The target is alkylmercury lyase from Actinomycetes.

Target sequence: MGSGLSPRYFRGHVERVWRMRVEFLSSEACRNAPAVRRLLDDCLAEADIEVQVVERLGAFRSPSVLVDGIDVVQPGDAISGDACRLDLPTREQILAALTNAMRGLGDA

Starting minibinder: SEEILREHVNIMRRQAEKVIRLARKYGFSEEDIKDILRDLFEVAIEGLLEIKKEYGFSDEKIREVHEKLRKIFGVDPEEAERILKKLSQ

A model of the two together, with the target as the first chain:
Amino acid sequence: MGSGLSPRYFRGHVERVWRMRVEFLSSEACRNAPAVRRLLDDCLAEADIEVQVVERLGAFRSPSVLVDGIDVVQPGDAISGDACRLDLPTREQILAALTNAMRGLGDA
Amino acid sequence: SEEILREHVNIMRRQAEKVIRLARKYGFSEEDIKDILRDLFEVAIEGLLEIKKEYGFSDEKIREVHEKLRKIFGVDPEEAERILKKLSQ
């Protein structure tokens, strides 16, 4: 009794999750970075995603969460600048980015 | 450091176990599961080589991890070597 899920679709889904790149950009001076980093871990656990988060410390717009190179806060714009951002990644933005990446809909 | 490599292996092991469990739950044959795991092994090696490039690990260390991943995914040694050579071009 099949579930309707094909091996091809299942394989594609798993490969998308495994190829997903999650990056956390921070600067030492930005006090909100630790809280957002913990939020990212919580979102990954909620989405049942196990990926190695690439942490980058330096002169970045901070804190930033990138999924497949795309800023979860402003997915239409290239991330720029190196100031501490006030527009912090929210739980909903992170989860939406992860969900879109898992479905392969990141082009829209 | 080698912590990055150990973490990669641990994540791949847990994901392989999850894939096997889900595939059996959905009624895939053992042959389908074997094929899926081989394809995912290739993805795991792509990730390993990205880590090598980013962190500068030696070929010797990469070969050690390649063998661990091969065993996790149940890939024959000859096929695992072919995949590593293909992806290292």

All structures and binding effects described here are computed predictions, not measurements.

## Mutant 1: Y26M

Y26M, in the binder's first helix, leaves predicted binding about the same. Methionine rests against target L5 and F10 just as tyrosine does, suggesting that a flexible nonpolar chain can stand in for the ring. The starting design remains the running best.

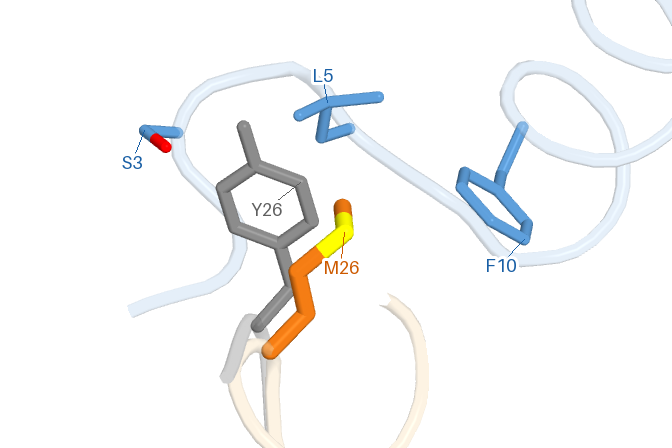
Y26M beside target S3, L5 and F10, with the old side chain gray, the new one orange and target residues blue. These views use one predicted model apiece and draw its polar contacts as dashes; a bond that most other predictions lack is treated as absent in the text.

## Mutant 2: I4K + K61E

With I4K + K61E, the modelled interaction gets much stronger. In helix 1, lysine keeps isoleucine's packing and backbone hydrogen bond with target Q52. Position 61, in helix 3, has no steady target contact either way. Elsewhere, binder I51 and E54 now meet target Q52 and V54, respectively. Neither replacement can be credited alone, and both enter the running best.

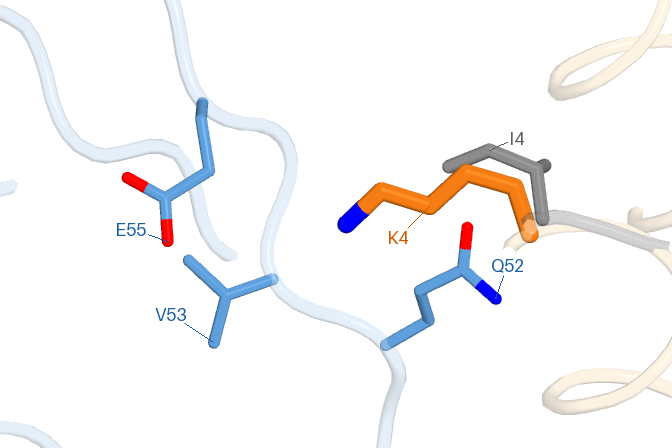
I4K with target Q52, V53 and E55.

## Mutant 3: E7D

E7D, in helix 1, ranks far lower than the running best. Glutamate lies against target Q52, whereas aspartate, one carbon shorter, hardly reaches it. The charge is unchanged, so lost reach is a plausible cause. E7 stays.

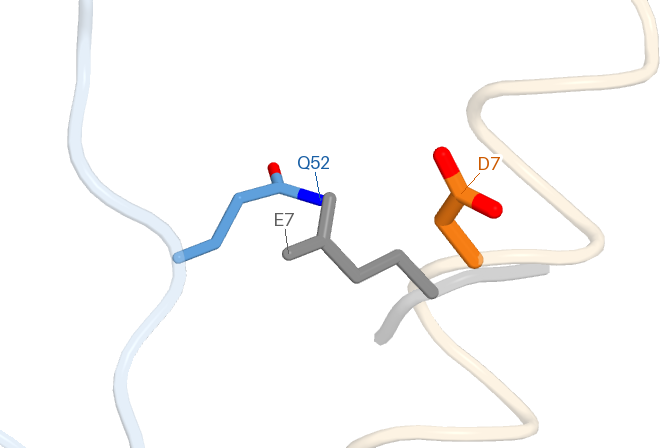
E7D near target Q52.

## Mutant 4: H8F

H8F is predicted to impair binding. At this helix 1 position, both rings only graze target Q52. Binder I51 loses its contact with Q52 while binder E7 gains a hydrogen bond to it, so the contacts offer no clear explanation. Histidine is retained.

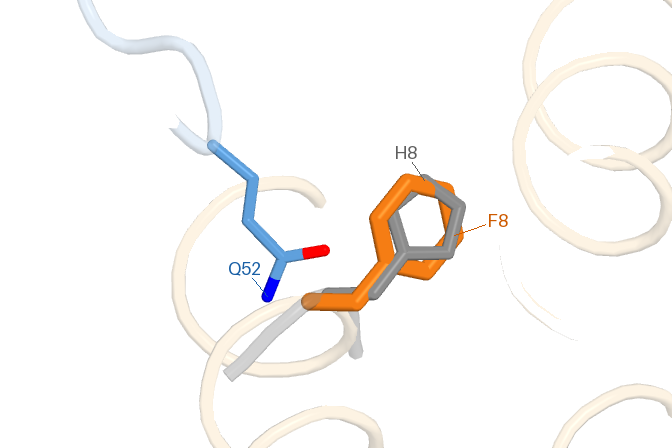
H8F near target Q52.

## Mutant 5: A23F

A23F is predicted to destabilize the complex greatly. Like alanine, the new helix 1 phenylalanine touches target F10, but binder V19 and I36 lose their hold on that ring. The added bulk probably crowds an already well-filled site, and A23 is kept.

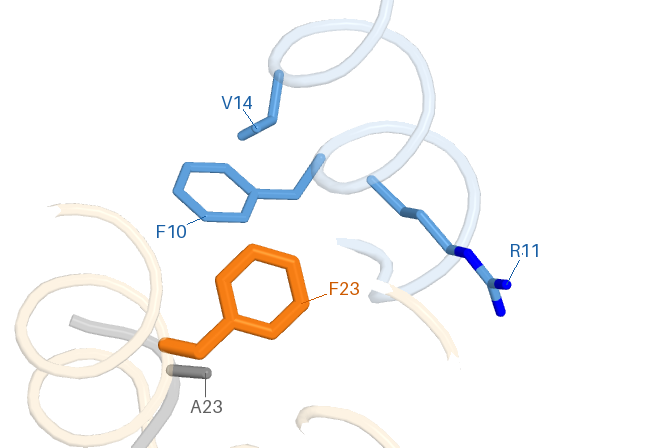
A23F with target F10, R11 and V14.

## Mutant 6: A44V

The modelled interaction gets stronger with A44V, in helix 2. Alanine makes no steady target contact, but valine reaches the indole of target W18, a surface suited to nonpolar partners. Binder V43 gives up its W18 contact, while binder I36 and L40 pick up target P7 and R11, respectively. A little extra bulk seems to improve the fit, and V44 joins the running best.

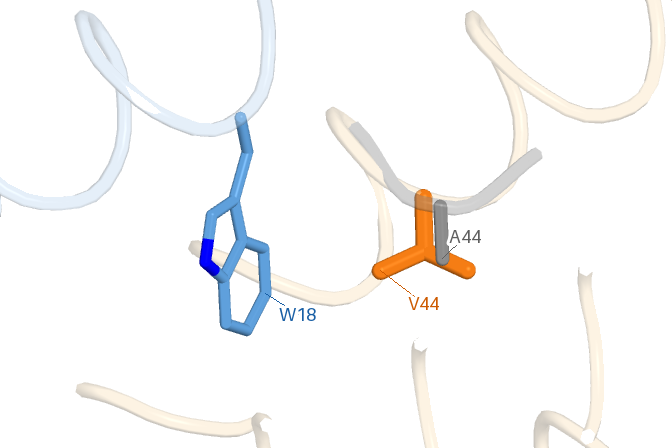
A44V beside target W18.

## Mutant 7: F28T + E46W

F28T + E46W ranks far lower. In the running best, F28, in the loop after helix 1, covers target L5, S6, P7 and F10, and E46, in helix 2, forms a salt bridge with target R19. The mutant cannot be placed on the target with confidence, so its contacts are unknown. Losing either interaction could matter, and both replacements are dropped.

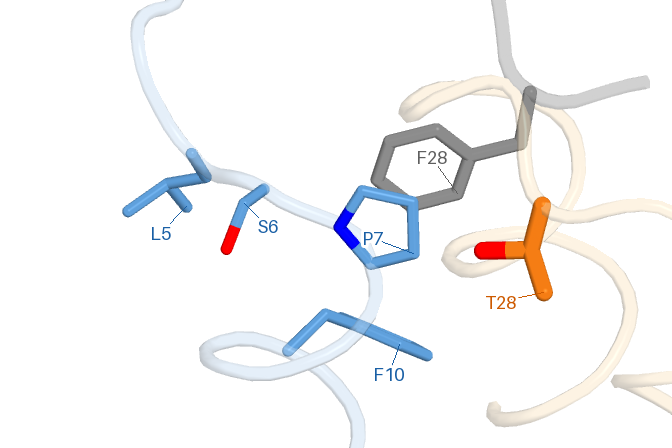
F28T with target L5, S6, P7 and F10.

## Mutant 8: E7D

E7D, now on the V44 background, is predicted to bind worse. The shorter acid again all but loses target Q52. Binder L40 and V43 gain contacts with target E15 and W18, respectively, but these apparently do not compensate. Glutamate stays.

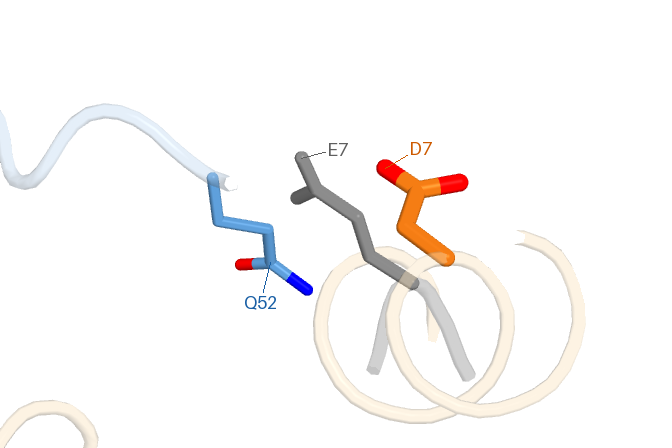
E7D and target Q52.

## Mutant 9: V19A

V19A, in helix 1, makes the modelled interaction much weaker. Valine nestles among target F10, V14 and W18, whereas alanine only brushes the two rings. Binder M12 also loses target W18. Trimming the side chain likely leaves a gap in this hydrophobic patch, so V19 remains.

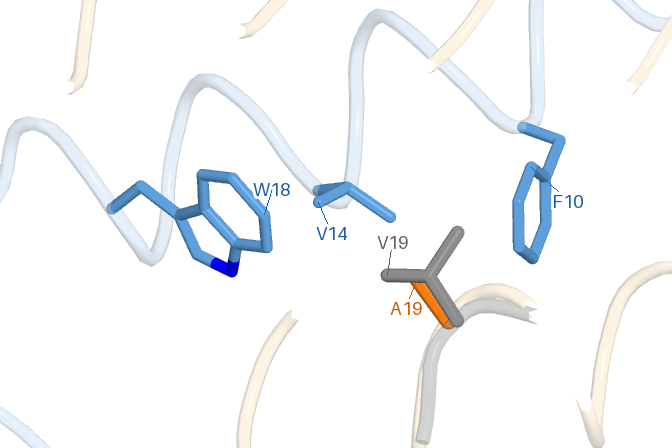
V19A among target F10, V14 and W18.

## Mutant 10: E7N + Y26H

E7N + Y26H, both in helix 1, is predicted to impair binding severely. Asparagine trades glutamate's packing against target Q52 for a hydrogen bond, and binder K4 loses its backbone bond to Q52. Histidine still meets target L5 and F10, though its smaller, polar ring may suit them less than tyrosine does. The two effects cannot be separated, and neither replacement is kept.

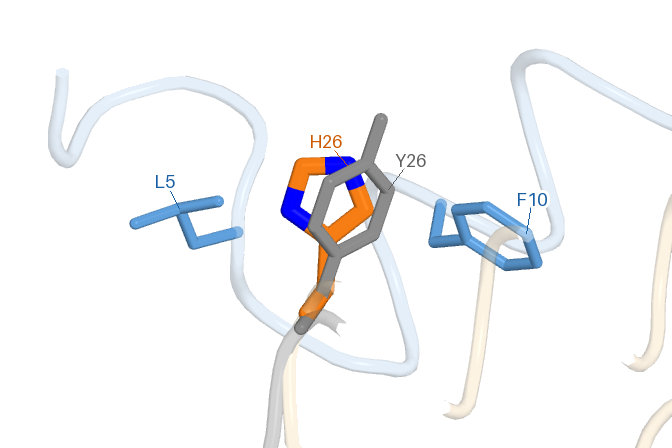
Y26H beside target L5 and F10.

## Mutant 11: Q15N

Q15N, in helix 1, is predicted to stabilize the complex. Glutamine hydrogen-bonds to target W18 and E50. Asparagine keeps the packing against W18 but bonds to the backbone of target E50 instead, and binder K18 regains a hydrogen bond to the backbone of target D48. The shorter amide may fit this target loop more comfortably. N15 enters the running best.

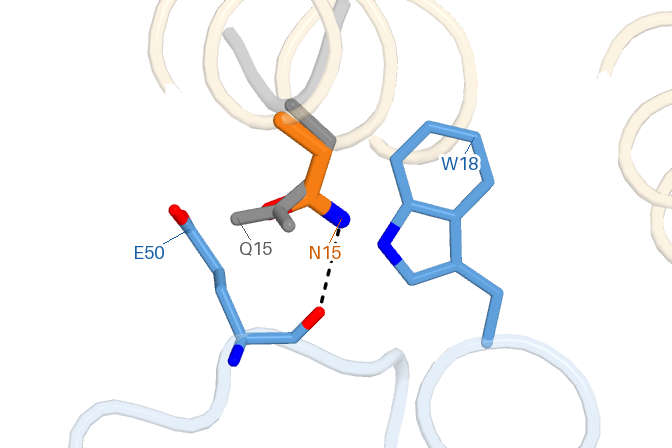
Q15N with target W18 and E50.

## Mutant 12: L22V

L22V ranks about level with the running best. Both side chains touch target F10 from helix 1, so the position appears to tolerate a smaller hydrophobic residue. Leucine is retained.

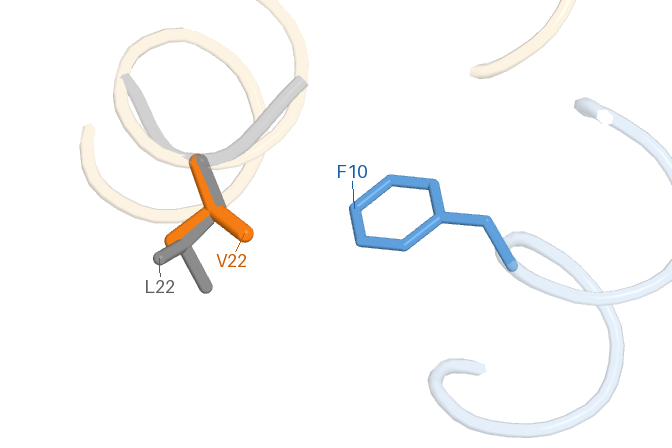
L22V beside target F10.

## Mutant 13: F28K

With F28K, the design is predicted to bind far worse. The loop phenylalanine spans target L5, S6, P7 and F10, but lysine only skims L5. The binder shifts, pulling its N15 off target W18 and its V19 off target V14 and W18. This single replacement suggests that the ring anchors the binder on a nonpolar surface ill suited to a charge. F28 stays.

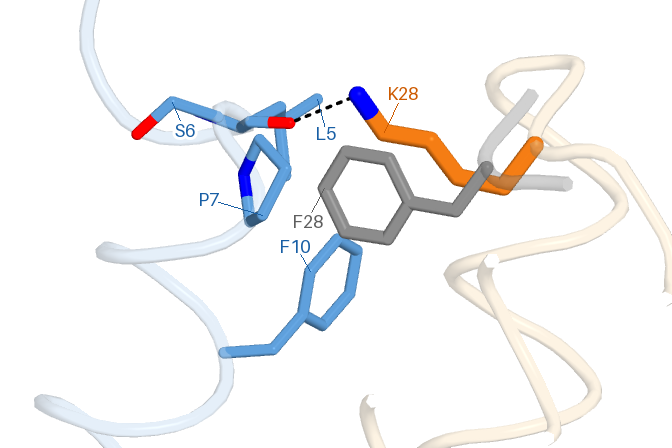
F28K with target L5, S6, P7 and F10.

## Mutant 14: K18R + E50W

K18R + E50W is predicted to improve binding. In helix 1, arginine exchanges lysine's salt bridge and hydrogen bond with target D48 for a salt bridge with target E50. In helix 2, the binder's own E50 gives up a salt bridge with target R21, and tryptophan lies across target R21, E23 and V54. Binder Y55 also settles against V54. Broader coverage of these strands may help, although neither replacement is tested alone. Both pass into the running best.

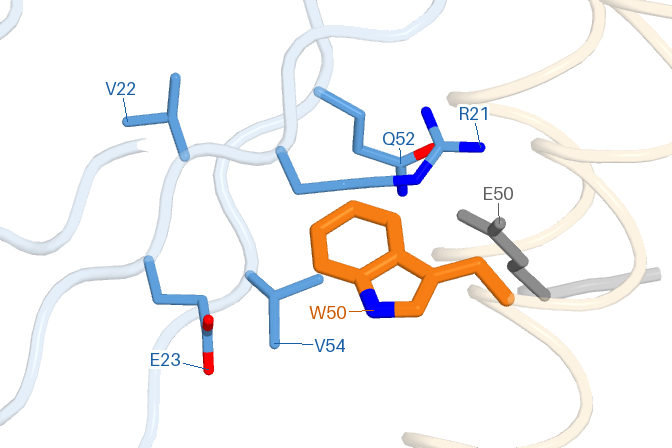
E50W with target R21, V22, E23, Q52 and V54.

## Mutant 15: E46Q + Y55K

The modelled interaction gets weaker with E46Q + Y55K, both in helix 2. Glutamine reduces the salt bridge with target R19 to a hydrogen bond. Lysine keeps tyrosine's bond to the backbone of target E55 but loses its packing on target V54. Binder K4 gains a salt bridge with target E55, while binder R18 loses its own with target E50. Either replacement could be responsible, and both are discarded.

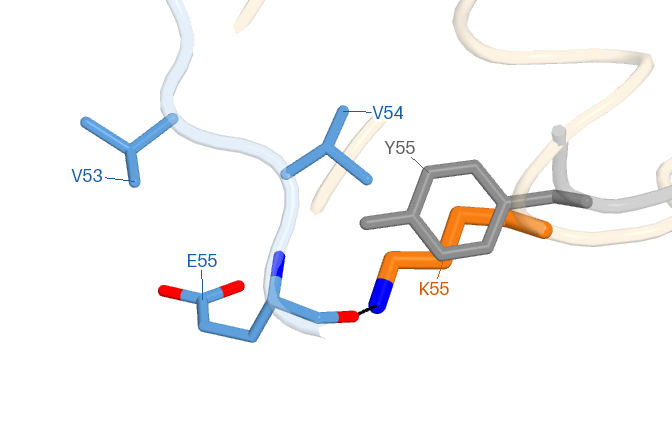
Y55K with target V53, V54 and E55.

## Mutant 16: E7D + D32M

E7D + D32M leaves the ranking essentially unchanged. Aspartate once more falls short of target Q52, forfeiting glutamate's packing and hydrogen bond. In helix 2, methionine rests on target P7, which D32 scarcely touches, though binder I36 loses that contact. Methionine may offset the cost of E7D, but it is not tested alone. The running best stands.

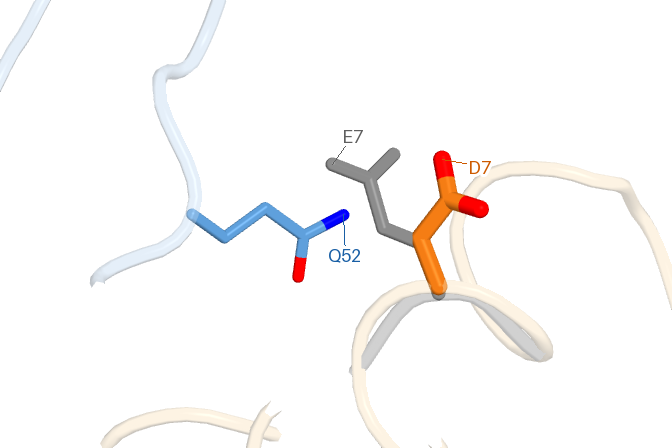
E7D next to target Q52.

## The final design

The best design overall is mutant 14, carrying I4K + Q15N + K18R + A44V + E50W + K61E. It ranks far higher than the start, and its interface is predicted with confidence.

Final sequence: SEEKLREHVNIMRRNAERVIRLARKYGFSEEDIKDILRDLFEVVIEGLLWIKKEYGFSDEEIREVHEKLRKIFGVDPEEAERILKKLSQ

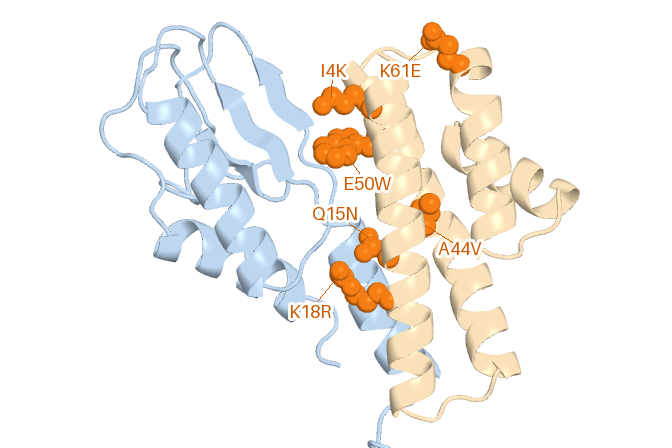
The final complex, with the target pale blue, the binder pale orange and side chains that differ from the start as orange spheres.

## What the predictions favor

The predictions favor closely fitted nonpolar cover over target L5, P7, F10, V14 and W18. On the binder, that means an aromatic ring at 28, valine at 19 and 44, and a small residue at 23. Binder positions 22 and 26 are more forgiving, accepting valine and methionine, respectively.

Along the polar edge, they favor the reach of glutamate at binder position 7, toward target Q52, and a short amide at 15, against target W18 and the backbone of target E50. Binder K4 with E61, and R18 with W50, are supported only as pairs. Binder E46, opposite target R19, and Y55, on target V54, are worth keeping, though their separate contributions are unresolved.

The changes to avoid in the binder are lysine at 28, alanine at 19, phenylalanine at 8 or 23, and aspartate at 7 on its own.